# Minibinder design against a Paraliobacillus DUF1798 protein

The target is a DUF1798 domain-containing protein from Paraliobacillus.

Target sequence: MTVKELTIELKETLNQLKDNYFHQDKPENKRDLTFFTYVKEATGPVFQLVEQWEVHTAEEVKKRTLRIHPQQVVSTRENVELLLMHSYYIDVKENRYMNLYNSVMYVLDIILDDLK

Starting binder: MKSVEEISSEIIDDIVEALKDSKLEESKLKFDIKLRVYHEIRKLIGDPKERKLFTEKKIKRITSKALKIILERR

Folding the sequences together gives this model.
């Protein structure tokens, strides 16, 4: 997949994660192991996606195809991982969640603008 | 009543034992550990106010310590 395709898919995925955070639609089953397994299965594909995104985006930054700094790629990868955790383990306030979400979207939007 | 440090040590010990035979590549292992840290905090601490003592920075440190131990024992 191209950086453009990965970035679009990542944006769509993160928007869905945000909806999960705000709706808090979780199974009423309170078995911690069952919930852990559910979260692991739900987050695994997104983690693989952001891992692929990071590798390809870092390469394009090295080639100077993109105007973002390498640290923005690293911090975006880390912020996506935090969003994965907070989307399912709701332990942060809404404005912390949205600060993380908006920081990620800001970088992703710059990338898409560069690749138009 | 257990301190944040005592709970952190218990979390690390549990994760190290659970993943001692894992062959996951380092980045995937680190993510698995981090997910398990969030799970253990919820499992061990019923009071949401006490769970908030485990900041994102603290969780990152716990994850890094567990990762180091697991990798050193490979």

All structures and binding effects here are computed, not measured.

## Binder helix 2 and the target's helical face

The first mutant takes the starting binder as its template and makes three replacements: D to K at position 32, K to R at 34 and L to Y at 35. The change is predicted to hurt binding badly. No reliable bound structure emerges, so only the old contacts offer clues. Binder D32 forms a salt bridge with target K40, and a lysine there would plausibly turn attraction into repulsion.

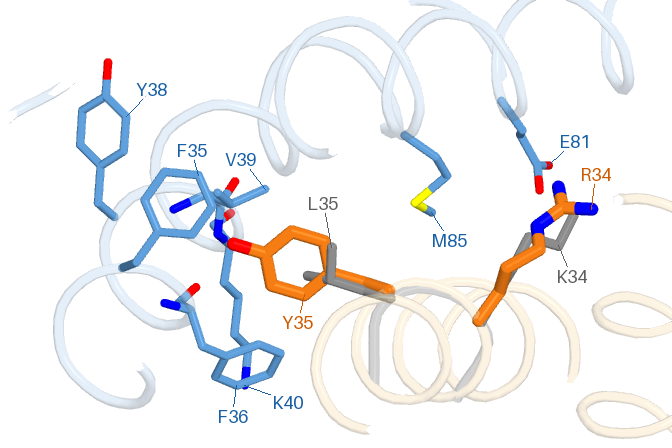
L to Y at 35 and K to R at 34, laid onto the template's pose near target F36, K40, E81 and M85, with old side chains gray, new ones orange and target residues blue. The close-ups each come from a single predicted structure, whose polar contacts are dashed; the text follows the consensus of the predictions, so the two can differ.

With K to R at position 34, L to Y at 35 and K to R at 52, the modelled interaction is weakened. Binder R34 keeps the salt bridge to target E81, and R52 only grazes target D91. The tyrosine adds hydrogen bonds to target T43 and the G44 backbone but lacks leucine's contact with target Y89. A bulky polar ring may suit this largely nonpolar patch less well.

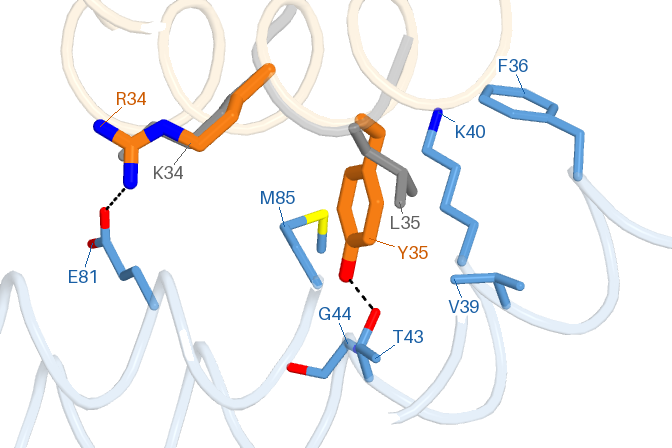
L to Y at 35 and K to R at 34, with target F36, T43, G44, E81 and M85.

The mutant with Y to F at position 38 and R to H at 42 is predicted to bind better. Binder F38 still lies against target M85 and Y89 and now reaches H86, suggesting that the site prefers a ring without the hydroxyl. Binder H42 keeps the contact with target Y89, adds one with K30 and hydrogen-bonds to D91. Either could account for the gain, and both enter the template.

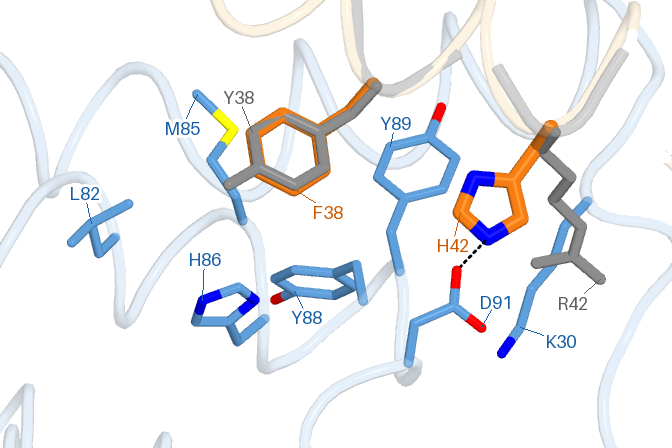
R to H at 42 and Y to F at 38, with target K30, M85, H86, Y89 and D91.

Replacing S to A at position 27, D to E at 32 and K to E at 60 is neutral for predicted binding. Binder E32 preserves the salt bridge to target K40 and also rests against it. Position 27 gives up a hydrogen bond to target E51, and position 60 a salt bridge to target E78. These links may be minor, or their loss may be offset at 32. The template stays unchanged.

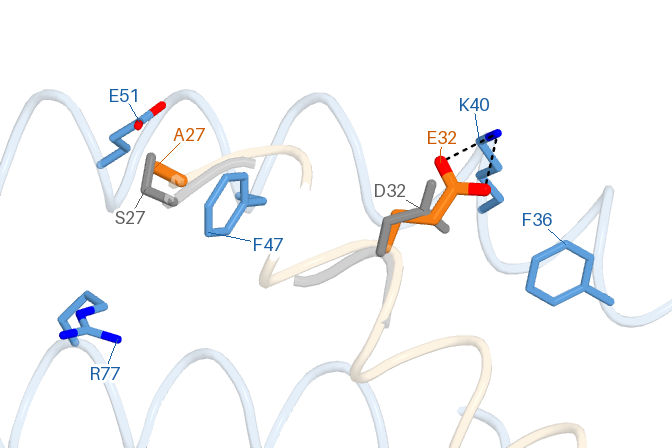
D to E at 32 and S to A at 27, with target K40, F47 and E51.

## The target's D91 loop and neighbouring helices

In the mutant with R to H at position 51 and K to D at 52, the computed interaction is weakened. Binder R51, on helix 3, forms a salt bridge with target D91, whereas neither new residue holds a stable contact. Histidine is shorter and mostly uncharged, and aspartate is a poor partner for an acid, so the lost positive charge is a likely cause.

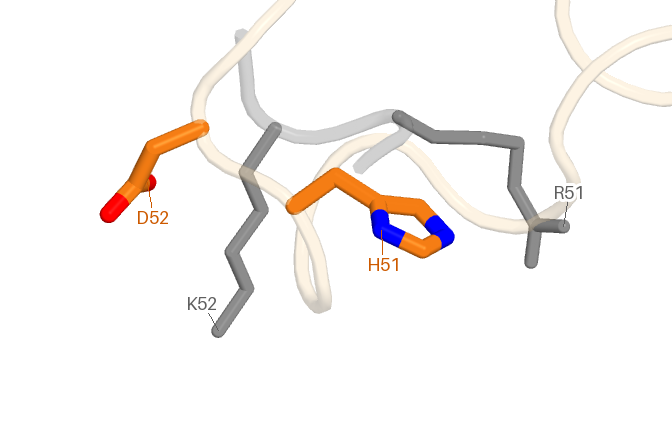
R to H at 51 and K to D at 52, with the old binder laid onto the new pose and no target residue near enough to draw.

Given H to E at position 42, R to Q at 51 and E to N at 56, the binder is expected to bind worse. Positions 42 and 51 both let go of target D91, although E42 finds backbone hydrogen bonds involving target R31 and I90. On helix 4, binder N56 still touches target L82 but loses the hydrogen bond to H86 and the salt bridge to R96. The new bonds apparently do not make up for the lost charge pairs.

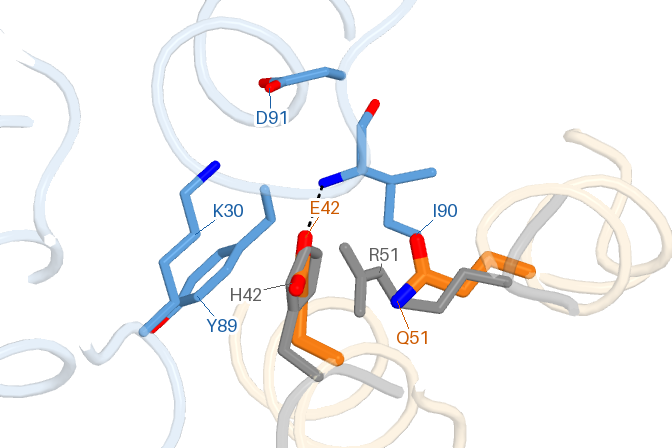
H to E at 42 and R to Q at 51, with target K30, Y89, I90 and D91.

The combination of K to E at position 28, H to E at 39 and E to P at 56 is predicted to hurt binding severely. The complex cannot be modelled with confidence. In the template, these positions meet target E51, F36 and R96, respectively. Likely problems include an acid facing target E51, a charge beside an aromatic ring, and a proline that removes a salt bridge and may distort helix 4.

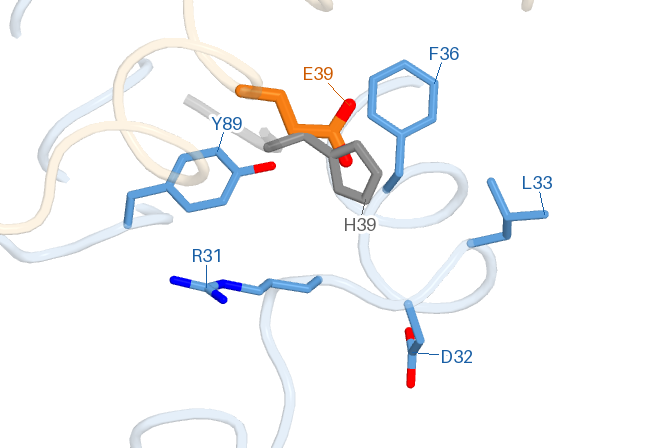
H to E at 39, with target R31, D32, L33, F36 and Y89.

With H to W at position 42 and R to K at 51, the predicted interaction is weakened. Tryptophan spreads over target P27, K30, F35 and Y89 but drops the hydrogen bond to D91. Lysine touches target D91 without forming arginine's salt bridge. Positive charge alone may therefore be insufficient at 51, where arginine offers longer reach and a forked tip suited to a carboxylate.

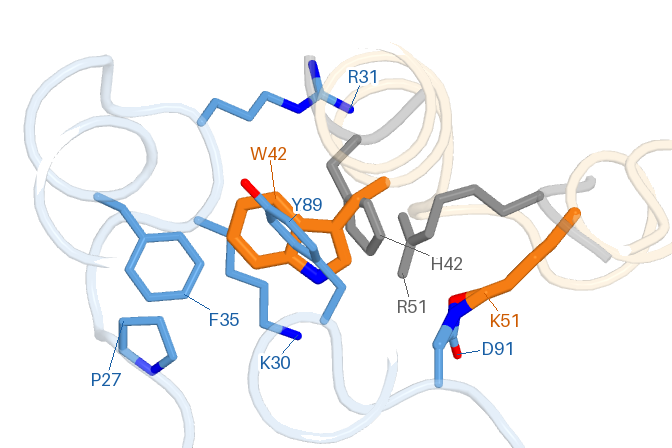
H to W at 42 and R to K at 51, with target P27, K30, F35, Y89 and D91.

The mutant carrying K to R at position 34, L to I at 35 and E to L at 56 is modelled to bind far worse. Binder R34 keeps its bridge to target E81 but leaves M85, and the beta-branched I35 no longer reaches target V39. Binder L56 touches target L82 but cannot make the polar links to H86 and R96. Binder K28 also loses its bridge to target E51, so the damage is widely spread.

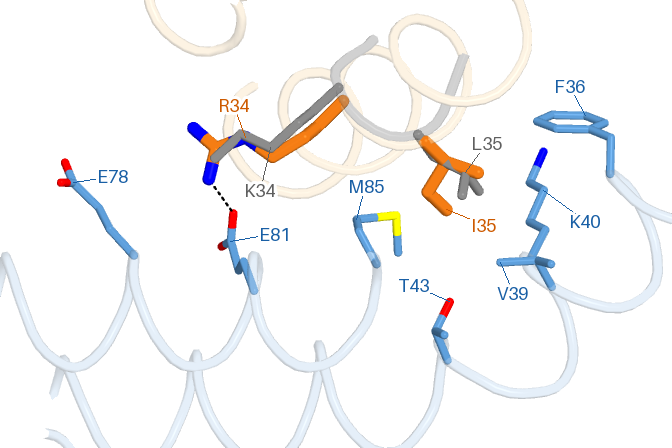
L to I at 35 and K to R at 34, with target F36, V39, K40, E81 and M85.

Together, R to A at position 51 and K to Q at 60 greatly hurt predicted binding. The salt bridges to target D91 and E78 both vanish. Since the E78 bridge is also absent from the earlier neutral mutant, removing the arginine is the more probable cause.

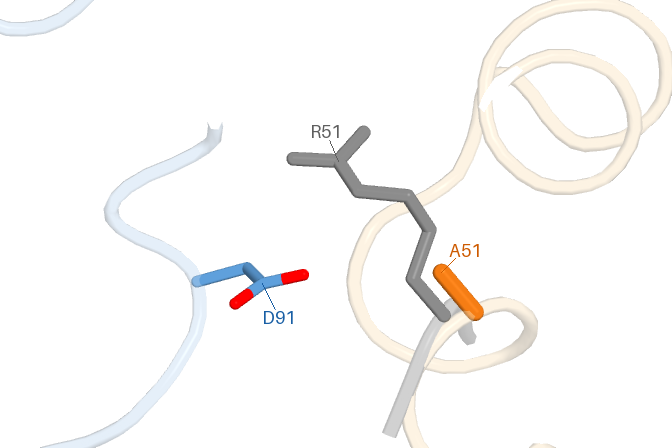
R to A at 51, with target D91.

## The target surface around M85, H86 and R96

In the mutant with S to K at position 27, K to Y at 43 and E to Q at 56, the computed interaction is sharply weakened. Binder Y43 adds packing against target R31, but positions 27 and 28 both lose their polar links to target E51. Glutamine at 56 is about the size of glutamate, yet it leaves target H86 and R96 and only brushes L82. This suggests that the negative charge matters.

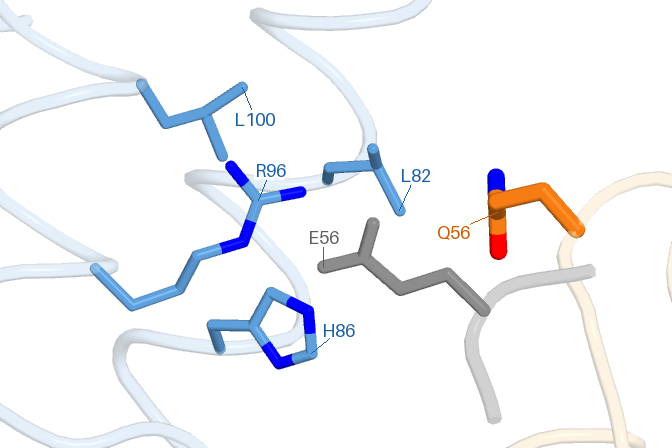
E to Q at 56, with target L82, H86, R96 and L100.

With F to L at position 38 and P to R at 48, the binder is predicted to bind worse. Leucine stays on target M85 and Y89 but trades H86 for I90, while binder L35 slips off target F36 and V39. Binder R48 gains a salt bridge to target D91, which seemingly cannot repay the looser packing along helix 2.

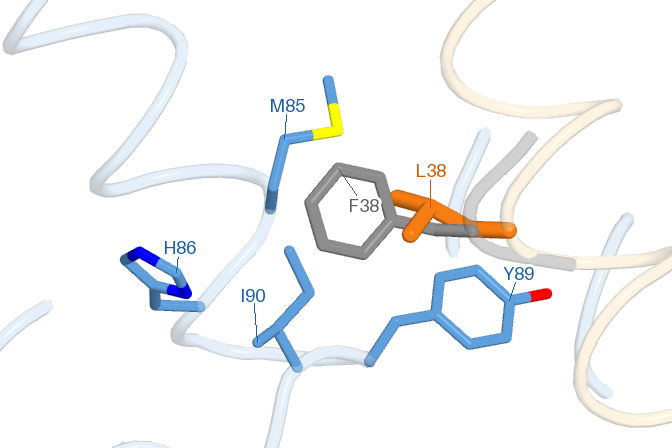
F to L at 38, with target M85, H86, Y89 and I90.

The change of S to D at position 9, K to L at 34 and E to D at 56 is predicted to help binding. Position 9 has no lasting target contact before or after. Binder L34 gives up the salt bridge to target E81 but lies against E81 and M85, and the shorter D56 retains target L82, H86 and R96.

Elsewhere, binder K30 takes over from K60 in pairing with target E78, and binder F38 extends to target L82, though H42 loses its hydrogen bond to target D91. The shorter side chains may let the helices settle more snugly, but no single replacement can be credited. All three enter the template.

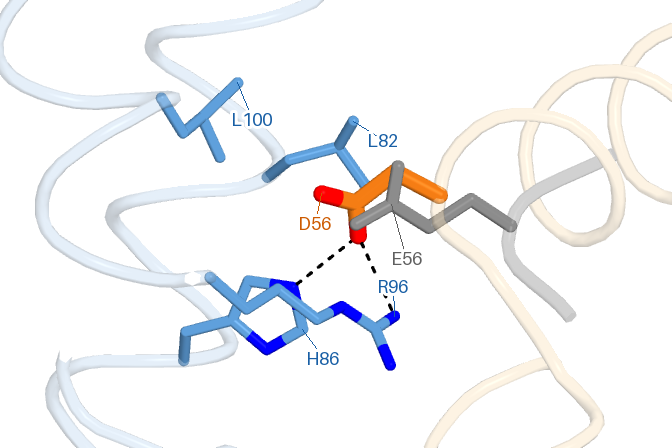
E to D at 56, with target L82, H86, R96 and L100.

With K to R at position 43 and D to E at 56, the modelled interaction is weakened. Binder R43 makes a backbone hydrogen bond to target R31, and E56 has the same partners as aspartate, so the local contacts do not explain the result. Further off, binder F38 leaves target L82 and binder D32 loses its bridge to target K40, hinting at a shift in overall fit.

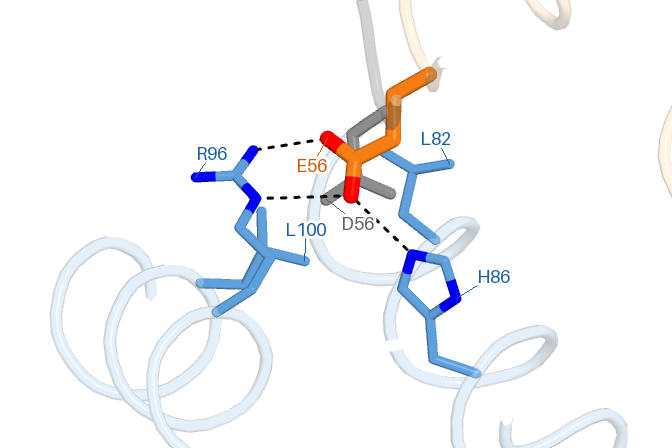
D to E at 56, with target L82, H86, R96 and L100.

## The nonpolar patch between target F36 and Y89

The mutant with F to L at position 38 and H to R at 39 is expected to bind far worse. Leucine loses target L82 and H86 while picking up I90. Arginine adds contacts with target R31 and L33, but binder K28 separates from target F47 and E51. As in the earlier L38 mutant, the smaller side chain seems a poor substitute for a flat ring.

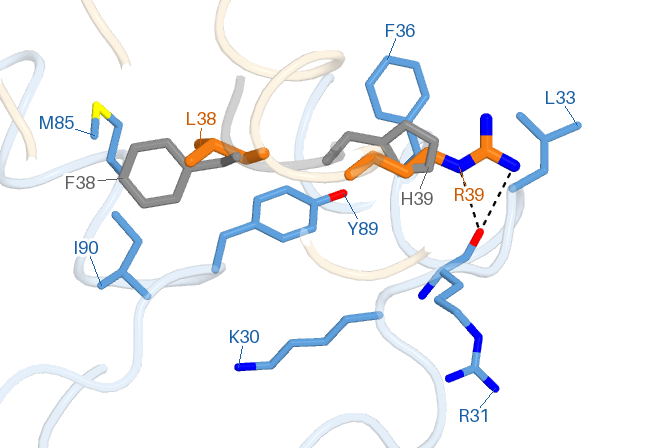
H to R at 39 and F to L at 38, with target R31, L33, F36, M85, Y89 and I90.

Combining E to H at position 25, L to Y at 35 and R to Y at 51 hurts computed binding. Histidine removes a negative charge near target E51, which in principle is favorable. However, binder Y51 cannot form the salt bridge to target D91. Binder Y35 again hydrogen-bonds to target T43, while binder F31 loses target T43 and M85, possibly crowded out by the tyrosine.

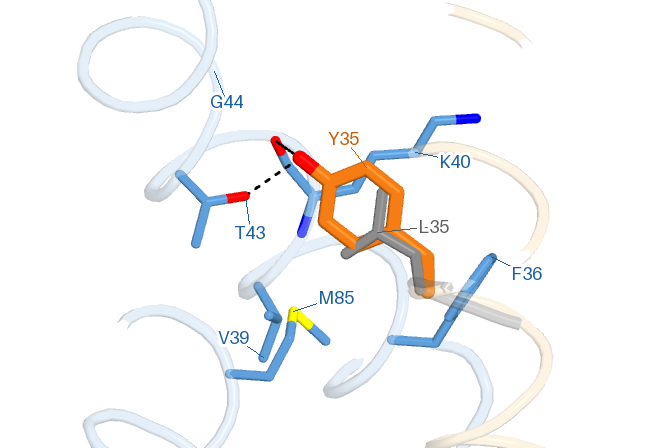
L to Y at 35, with target F36, V39, K40, T43 and M85.

In the mutant with F to Y at position 38, R to G at 51 and F to K at 54, the predicted interaction is greatly weakened. Tyrosine keeps target M85 and Y89 but loses L82 and H86. Glycine removes the bridge to target D91 and may loosen helix 3, and position 54 loses its backbone hydrogen bond to target R96. Any of these could contribute.

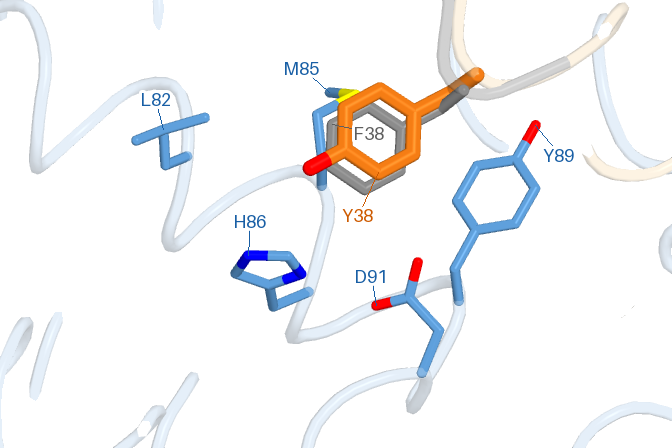
F to Y at 38, with target L82, M85, H86, Y89 and D91.

## The whole interface

The best design carries S to D at position 9, K to L at 34, Y to F at 38, R to H at 42 and E to D at 56. It is predicted to bind far better than the starting binder, and its interface is modelled with confidence.

Final binder: MKSVEEISDEIIDDIVEALKDSKLEESKLKFDILLRVFHEIHKLIGDPKERKLFTDKKIKRITSKALKIILERR

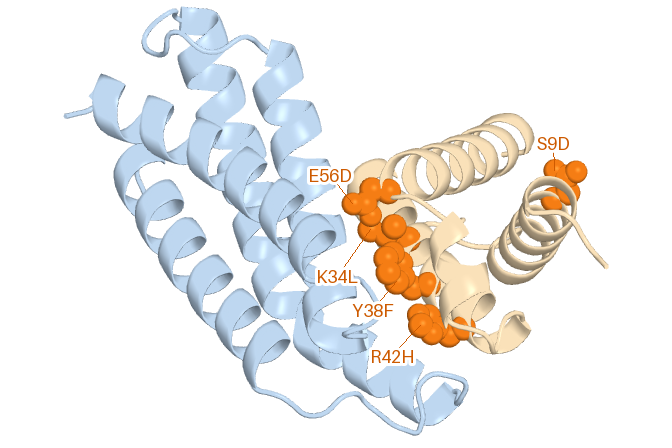
The final complex, with the target pale blue, the binder pale orange and side chains that differ from the start as orange spheres.

The predictions favor a nonpolar stripe on binder helix 2, made of F31, L34, L35 and F38, all touching target M85. Position 35 does best with leucine, which reaches target F36 and V39, and position 38 with phenylalanine, which spans target L82 to Y89. Histidine suits position 42, beside target K30, Y89 and D91.

Around this stripe, they favor matched charges. The best supported are arginine at 51 for target D91 and an acid at 56, preferably aspartate, for target H86 and R96. Binder K28, K30 and D32 add salt bridges to target E51, E78 and K40, respectively.

The predictions disfavor replacing R51, placing an uncharged residue at 56, reversing the charge at 28 or 32, using tyrosine or isoleucine at 35, and using leucine or tyrosine at 38. Every mutant combines replacements, so each of these preferences is an inference. In general, extra contacts at the rim do not appear to repay the loss of central packing or of the salt bridges to target D91 and R96.